Tuning a nanobody against a bacterial DUF6922 protein

The starting design is a 115-residue nanobody (VHH) whose three CDR loops rest on a largely helical face of a bacterial DUF6922 domain-containing protein. Every structure here is a model, and every binding outcome is a prediction drawn from it, not a measurement.

Target sequence: MQSNLPKNLNKYFWDTNISNLSLEKNSTYIIERLLELGDLNELEWLNKNYSKEQISKILQSSRRISPKTGNFFSIYYGIPKESLVCMKKHSI

Starting nanobody: QVQLQESGGGLVQPGGSLRLSCAASGSIHTFLLLGWYRQPPGKQREWVATITSIDVIRYADSVKGRFAISRDNAKNTVYLQMNDLKPEDTAVYYCNARRLRRESWGQGTQVTVSS

Co-folded model of the target and the binder:
């Protein structure tokens, strides 16, 4: 278990001091940011440091992930896209 | 960048089997989604099956239980095993590989199911 984020992720967390982030306490923030902004290496890091279940829970409940990102990762993690808050329609 | 080439299509009788292969010119482990699509004569291209880099697999309802997608990262190849083939499976089959922002398509292989 890593207590701090790798230094090369600093560019994704411009709004905070990366040394203050905890993988456990800040998991929602880290997962949301890296799913939305990361590339292949960041996704590999996420998959190594968080379970599919943890990431899927965030995908389903997050209001900060774009519909495009939600659609892609619902397929990738095998989650019904109807279960994602970011993809729900509220129109009449 | 990555070039995809399908093979294994052909003419087969109803109830028969074919195995399609999709060879990639580069490493397929860098693609998050690998899949098969098909275009029946006179119809729009439709999704058939997807396998992800973490081995999540999904199928279209019309092929579930009859088709099996798999991959071999060492050979940079994606497969589609097609069993119990039906005339409505007749189509050009396309391989697709997708990263977050990039997508590659093969040129297609014809599958014809006719008695």
């Amino acid at each position: 278990m890593q207590s701090n984020l790798p230094k090369n992720l600093n560019k994704y967390f411009w709004d905070t001091n990366i040394s203050n982030l905890s993988l456990e306490k800040n998991s929602t923030y880290i997962i949301e940011r890296l799913l939305e902004l990361g590339d292949l290496n960041e996704l590999e890091w996420l998959n190594k440091n968080y379970s599919k279940e943890q990431i899927s829970k965030i995908l389903q409940s997050s209001r900060r992930i774009s519909p495009k990102t939600g659609n892609f990762f619902s397929i990738y993690y095998g989650i019904p896209k109807e279960s994602l808050v970011c993809m729900k329609k509220h129109s009449i | 960048q990555v070039q995809l080439q399908e093979s294994g299509g052909g003419l087969v009788q109803p109830g028969g089997s074919l195995r399609l292969s999709c060879a990639a010119s580069g490493s397929i482990h860098t693609f998050l989604l690998l899949g098969w699509y098909r275009q029946p004569p006179g119809k729009q291209r439709e999704w058939v099956a997807t396998i992800t880099s973490i081995d999540v697999i999904r199928y279209a309802d019309s092929v579930k239980g009859r088709f099996a997608i798999s991959r071999d990262n060492a050979k940079n190849t994606v497969y589609l095993q097609m069993n119990d083939l039906k005339p409505e499976d007749t189509a050009v089959y396309y391989c697709n590989a997708r990263r977050l922002r990039r997508e590659s398509w093969g040129q297609g292989t014809q599958v014809t199911v006719s008695s």

Residues are numbered sequentially along each chain, not by an antibody scheme. The nanobody's CDR1 lies against the target's Leu40, Leu43, Phe72, Ile75 and Tyr76. CDR2 meets the target's Tyr76 and Tyr77, and CDR3 reaches its Asp39, Phe72 and Phe73. Each candidate carries one or more swaps in the nanobody and is compared with the parent, the best design up to that point.

Candidate 1. L33I changes a CDR1 leucine that packs against the target's Phe72, Ile75 and Tyr76. For this variant, the predicted strength of binding grows. Ile33 keeps the same partners, so its earlier branch point may simply fit this hydrophobic surface better. The candidate becomes the parent.

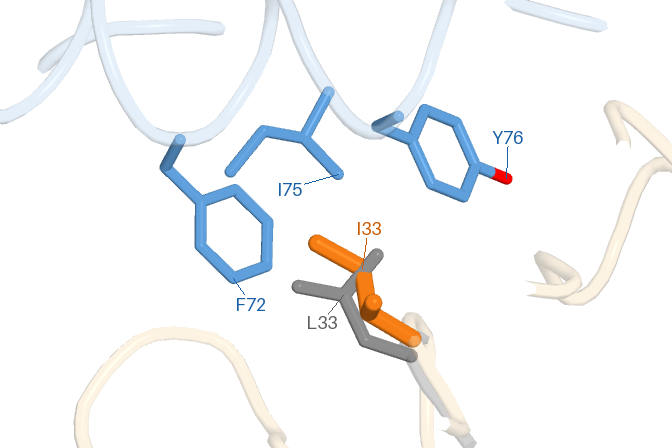
L33I beside the target's Phe72, Ile75 and Tyr76, with the old side chain in gray, the new one in orange and target residues in blue. Only one of the repeated predictions is pictured each time, with dashes for its possible hydrogen bonds; some don't hold up in repeat predictions, and the text doesn't count them.

Candidate 2. T30R replaces a CDR1 threonine that, in the parent, only grazes the target's Leu40. This binder is predicted to bind about as strongly as the parent. Arg30 finds no lasting partner, so little seems to be gained or lost. The parent stays.

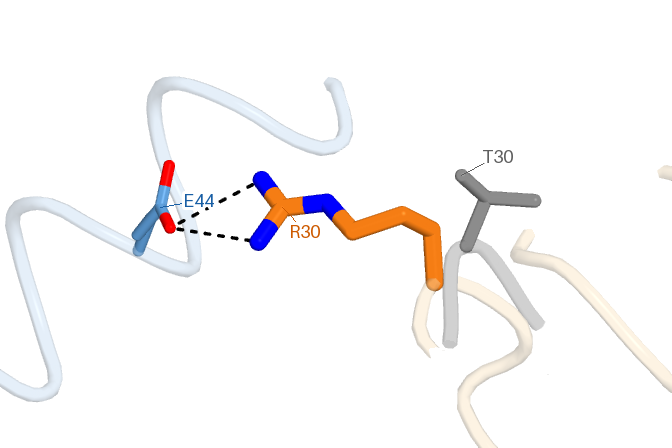
T30R, shown with the target's Glu44.

Candidate 3. T52F puts an aromatic ring in CDR2, where threonine sits against the target's Tyr76. The computed effect on binding is a large reduction. The model can no longer place the nanobody reliably, so the new contacts are unknown, though the ring may be too big for the space. The swap is dropped.

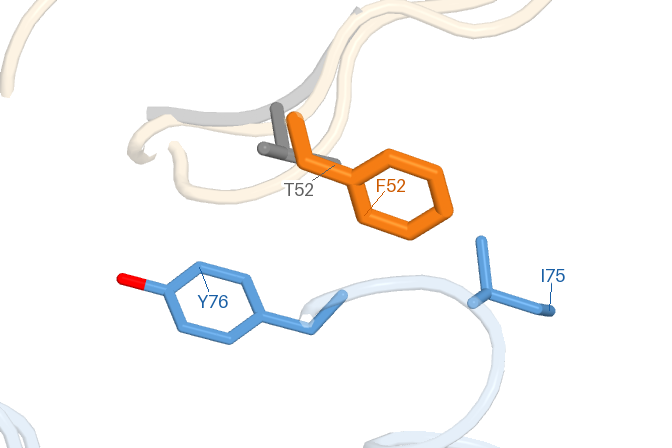
T52F laid onto the parent's pose, with the target's Ile75 and Tyr76.

Candidate 4. T30R returns with R58L in CDR2 and R102G in CDR3. Thr30 brushes the target's Leu40, Arg58 brushes its Gly78 and Ile79, and Arg102 has no steady partner. The variant behaves in the model as an improved binder. Arg30 grazes Leu40, Leu58 grazes the target's Ile75, and Gly102 stays out of contact, which hardly explains the gain. T30R was neutral alone, but the shares of the swaps cannot be separated here. All three pass into the new parent.

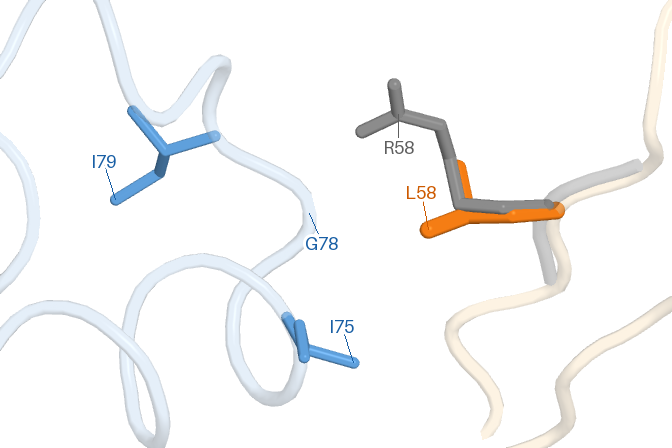
R58L with the target's Ile75, Gly78 and Ile79.

Candidate 5. F31I alters a CDR1 phenylalanine that makes no steady contact with the target. Following this swap, predicted binding is enhanced. Ile31 makes none either, but neighboring Arg30 now forms a salt bridge with the target's Asp39. The benefit may be indirect, through the way the loop settles. This candidate becomes the parent.

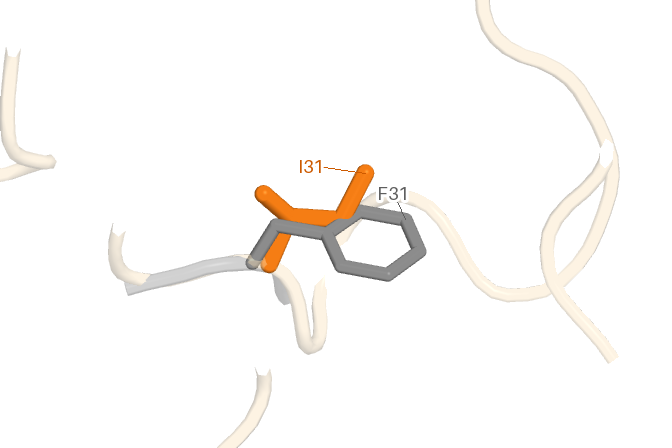
F31I, with no target residue near enough to draw.

Candidate 6. I33Y replaces the isoleucine nestled against the target's Phe72, Ile75 and Tyr76. In the model, it seems to hurt binding badly. Tyr33 keeps those partners and hydrogen-bonds to the backbone of Phe72 and Tyr76, while the nanobody's Leu58 packs against Ile75. The contacts alone do not explain the loss; perhaps the large polar ring fits only with strain. Ile33 is kept.

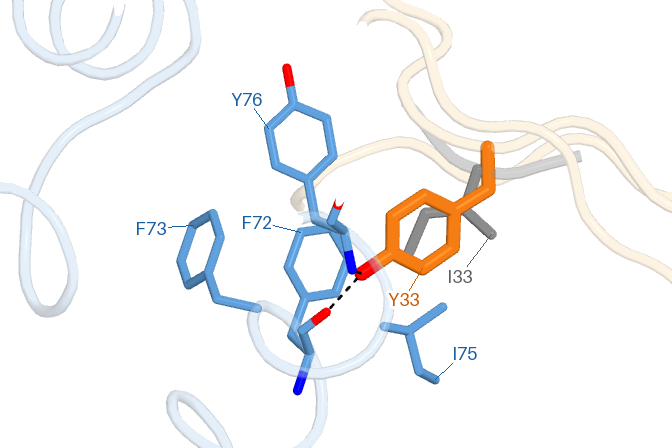
I33Y among the target's Phe72, Phe73, Ile75 and Tyr76.

Candidate 7. R30K exchanges the arginine paired with the target's Asp39 for another positive residue. The predicted strength of binding persists. Lys30 loses the salt bridge and merely skims the target's Leu40, which suggests that the bridge is dispensable. The parent keeps Arg30.

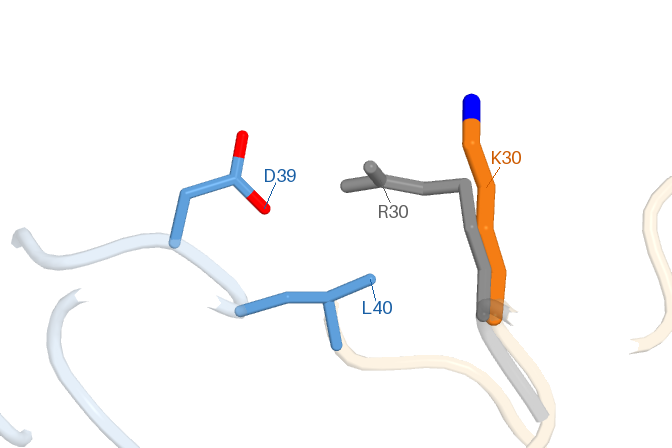
R30K near the target's Asp39 and Leu40.

Candidate 8. L32W enlarges a CDR1 leucine that fits among the target's Leu40, Leu43, Phe72 and Tyr76. This binder is expected to bind far more weakly than the parent. Trp32 retains only a light touch on Tyr76, and the nanobody's Leu100 loses the target's Asp39 and Phe73. Arg30 moves from Asp39 to the target's Asn41 and Glu44, and Ile31 meets Leu40. The indole probably cannot fit and shifts the interface. The swap is discarded.

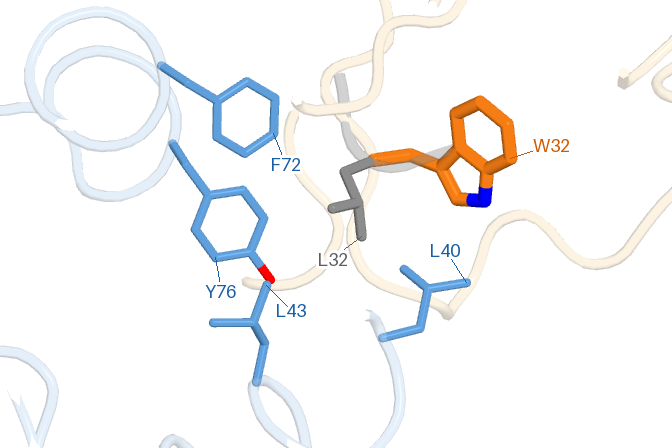
L32W with the target's Leu40, Leu43, Phe72 and Tyr76.

Candidate 9. H29M and L32F in CDR1 come with R99W in CDR3. His29 grazes the target's Leu40, Leu32 fills its hydrophobic niche, and Arg99 grazes the target's Phe72. The modelled effect on binding is a large reduction. Met29 loses contact, Trp99 still skims Phe72, and Phe32 only brushes the target's Tyr76, while Arg30 again leaves Asp39 for Asn41 and Glu44. The resemblance to L32W makes bulk at position 32 a suspect, though it is not isolated. None is kept.

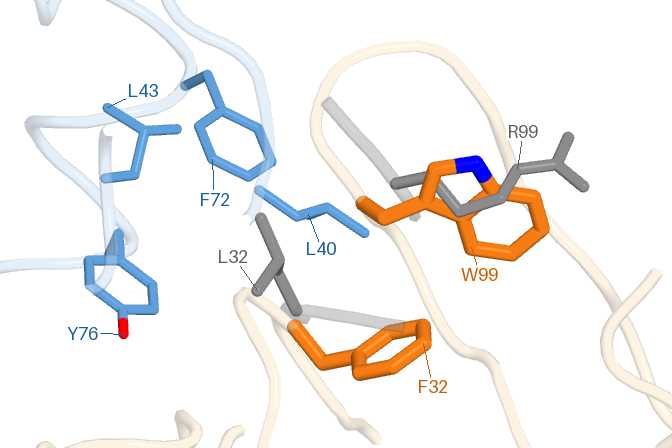
L32F and R99W with the target's Leu40, Leu43, Phe72 and Tyr76.

Candidate 10. V56L and L58F in CDR2 are joined by R99T. Val56 rests on the target's Tyr77, while Leu58 and Arg99 lightly touch its Ile75 and Phe72, respectively. The variant behaves in the model as a binder equivalent to the parent. Leu56 adds the target's Lys52, Phe58 packs against its Tyr77 and Gly78, and Thr99 still grazes Phe72. The nanobody's Ile54 and Arg98 also gain the target's Asn47 and Ile75. Extra contact at the rim apparently brings no net benefit, and the parent stays.

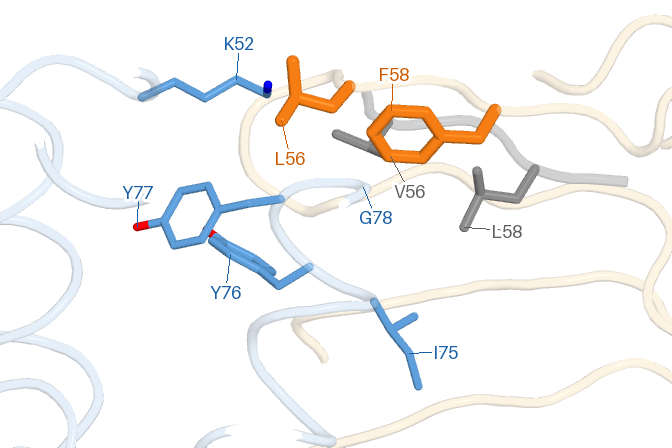
V56L and L58F with the target's Lys52, Ile75, Tyr76, Tyr77 and Gly78.

Candidate 11. V56R and L58N come with L100F in CDR3. Val56 lies on the target's Tyr77, Leu58 skims its Ile75, and Leu100 packs against its Asp39, Phe72 and Phe73. Following these swaps, predicted binding is sharply reduced. Arg56 keeps Tyr77 and hydrogen-bonds to its backbone, but presses against the target's similarly charged Lys52. Asn58 grazes the target's Gly78, and Phe100 trades Phe72 for its Gly38 and Leu43. Repulsion and altered packing could both contribute. All three are dropped.

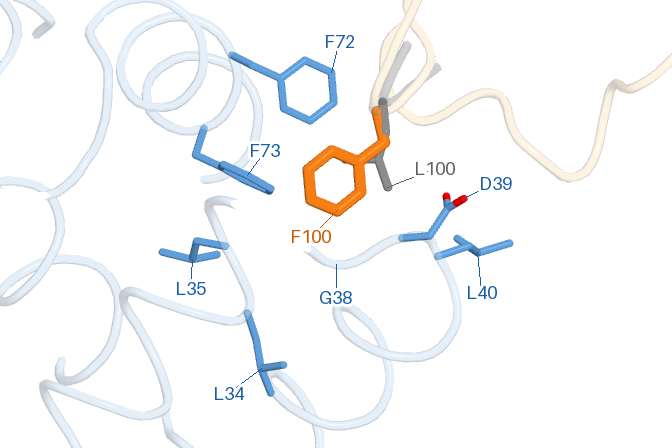
L100F with the target's Leu34, Leu35, Gly38, Asp39, Leu40, Phe72 and Phe73.

Candidate 12. L100V shortens the leucine that spans the target's Asp39, Phe72 and Phe73. By prediction, it seems to hurt binding. Val100 holds only Asp39, presumably being too short to reach the rings. Leu100 stays.

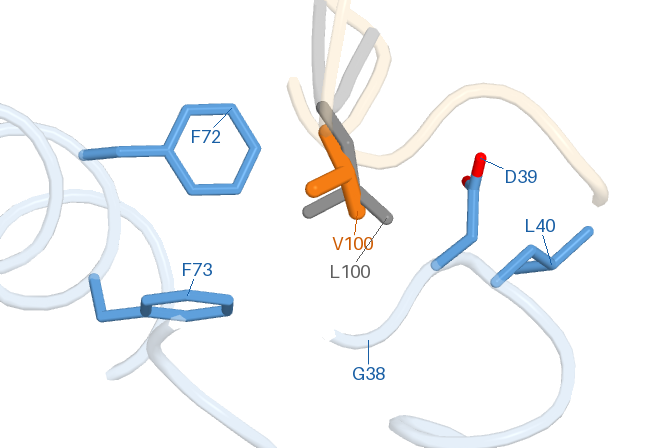
L100V with the target's Gly38, Asp39, Leu40, Phe72 and Phe73.

Candidate 13. L100G removes that same leucine side chain from the target's Asp39, Phe72 and Phe73 altogether. The predicted strength of binding shrinks greatly. Gly100 only brushes Asp39 and Phe72, and Arg30 switches from Asp39 to the target's Asn41 and Glu44. Lost hydrophobic packing, and perhaps a floppier loop, would explain it. The parent is unchanged.

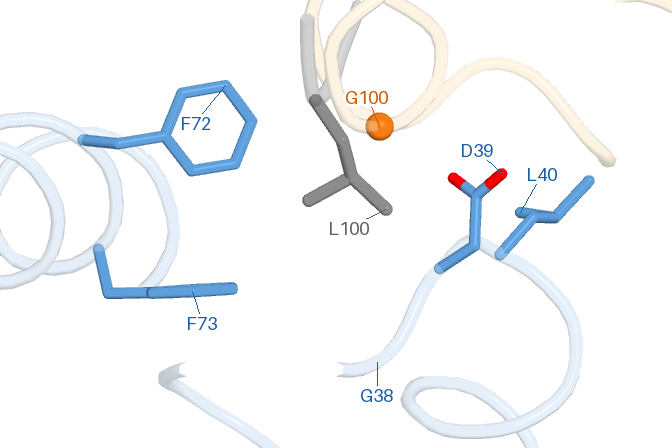
L100G with the target's Gly38, Asp39, Leu40, Phe72 and Phe73.

Candidate 14. L100R puts a long, charged side chain where leucine meets the target's Asp39 and phenylalanine pair. This binder is predicted to bind more weakly than the parent. Arg100 keeps those contacts and hydrogen-bonds to the target's Thr69 and the backbone of its Leu35 and Glu36, while Arg30 loses its salt bridge. The new bonds may not repay the cost of burying a charge. The swap is dropped.

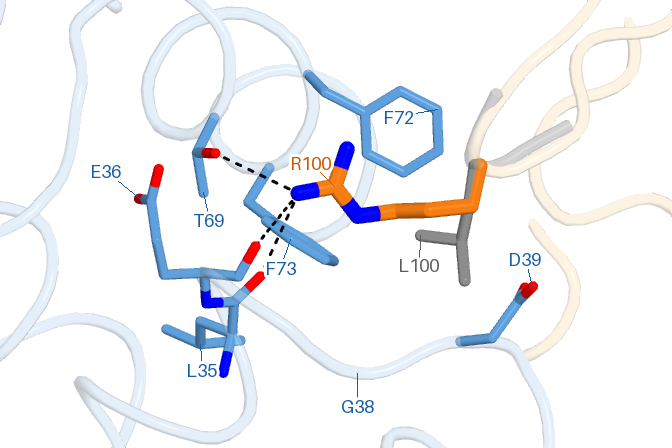
L100R with the target's Leu35, Glu36, Gly38, Asp39, Thr69, Phe72 and Phe73.

Candidate 15. I33E comes with S53K and I54M in CDR2. Ile33 packs against the target's Phe72, Ile75 and Tyr76, Ser53 hydrogen-bonds to Tyr76, and Ile54 lies on Tyr76 and Tyr77. The computed effect on binding is a large reduction. Glu33 loses Tyr76, and Lys53 gives up the hydrogen bond, only grazing that ring and the target's Glu44. Met54 adds the target's Asn47, and the nanobody's Thr52 gains Ile75. Charge on a hydrophobic patch and the lost bond are both plausible causes. None is carried forward.

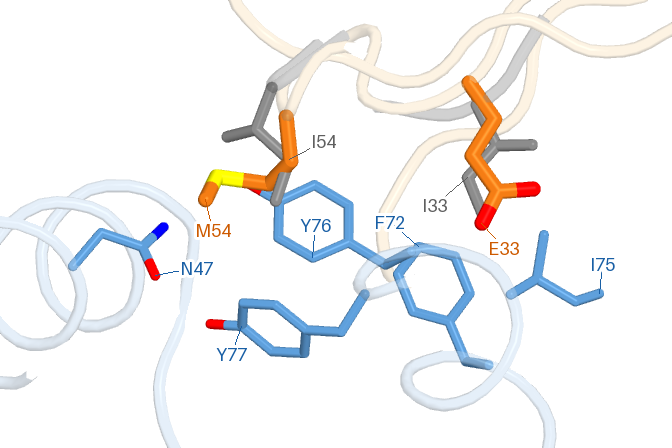
I33E and I54M with the target's Asn47, Phe72, Ile75, Tyr76 and Tyr77.

Candidate 16. L32A trims the leucine seated among the target's Leu40, Leu43, Phe72 and Tyr76. The variant behaves in the model as a compromised binder. Ala32 keeps the rings but loses both leucines. Arg30 leaves the target's Asp39 for Asn41, and the nanobody's Arg101 pairs with Asp39 instead. The niche is probably underfilled, which appears less costly than overfilling it. Leu32 stays.

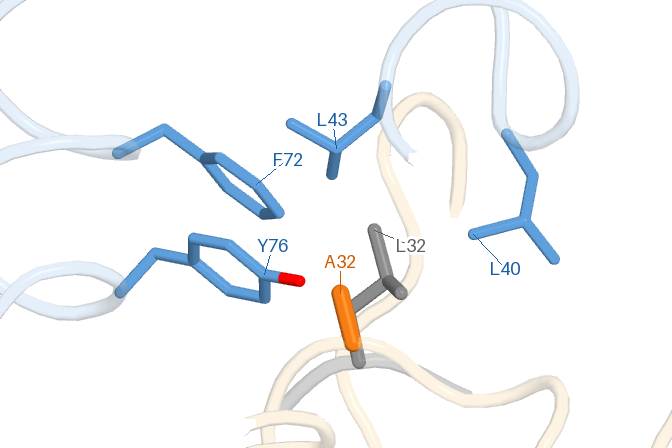
L32A with the target's Leu40, Leu43, Phe72 and Tyr76.

Candidate 17. R99L replaces a CDR3 arginine in glancing contact with the target's Phe72. Following this swap, predicted binding is essentially unaltered. Leu99 touches Phe72 just as lightly, so the position seems peripheral. The parent stays.

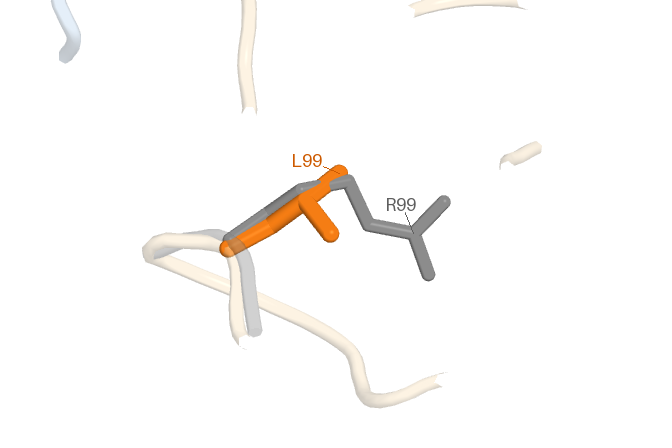
R99L, with no target residue near enough to draw.

The best design overall is candidate 5, carrying T30R, F31I, L33I, R58L and R102G. It is predicted to bind far better than the start, with a confidently modelled interface.

Final nanobody: QVQLQESGGGLVQPGGSLRLSCAASGSIHRILILGWYRQPPGKQREWVATITSIDVILYADSVKGRFAISRDNAKNTVYLQMNDLKPEDTAVYYCNARRLRGESWGQGTQVTVSS

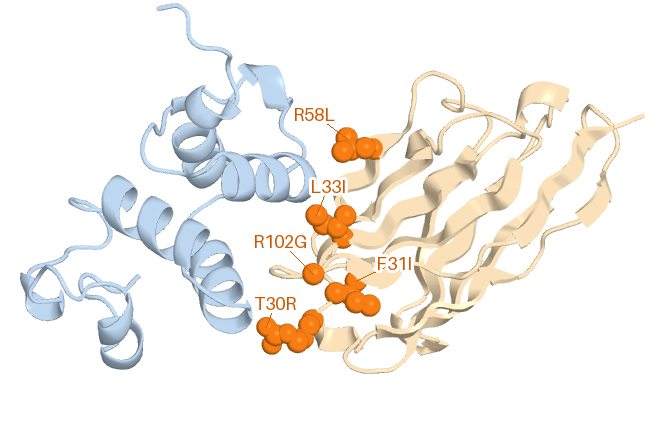
The final complex, with the target in pale blue, the nanobody in pale orange and side chains that differ from the start as orange spheres.

Against this target, the predictions favor medium-sized aliphatic side chains on the hydrophobic patch around its Phe72 and Tyr76. The nanobody's Leu32 fills the niche beside the target's Leu40 and Leu43, Ile33 covers Phe72, Ile75 and Tyr76, and Leu100 reaches Phe72 and Phe73. In CDR2, the favored design keeps a compact Thr52 and a hydrogen-bonding Ser53 at Tyr76, with Ile54 and Val56 on Tyr77. Positions 30 and 99 look more forgiving, and swaps with little direct contact can still help.

The predictions disfavor large rings at nanobody positions 32, 33 and 52, shorter side chains at 32 and 100, and arginine at 100. Less certainly, they argue against charge at 33 and 53, or a positive residue beside the target's Lys52. Throughout, they reward a close fit at the center more than added hydrogen bonds or extra contact at the rim.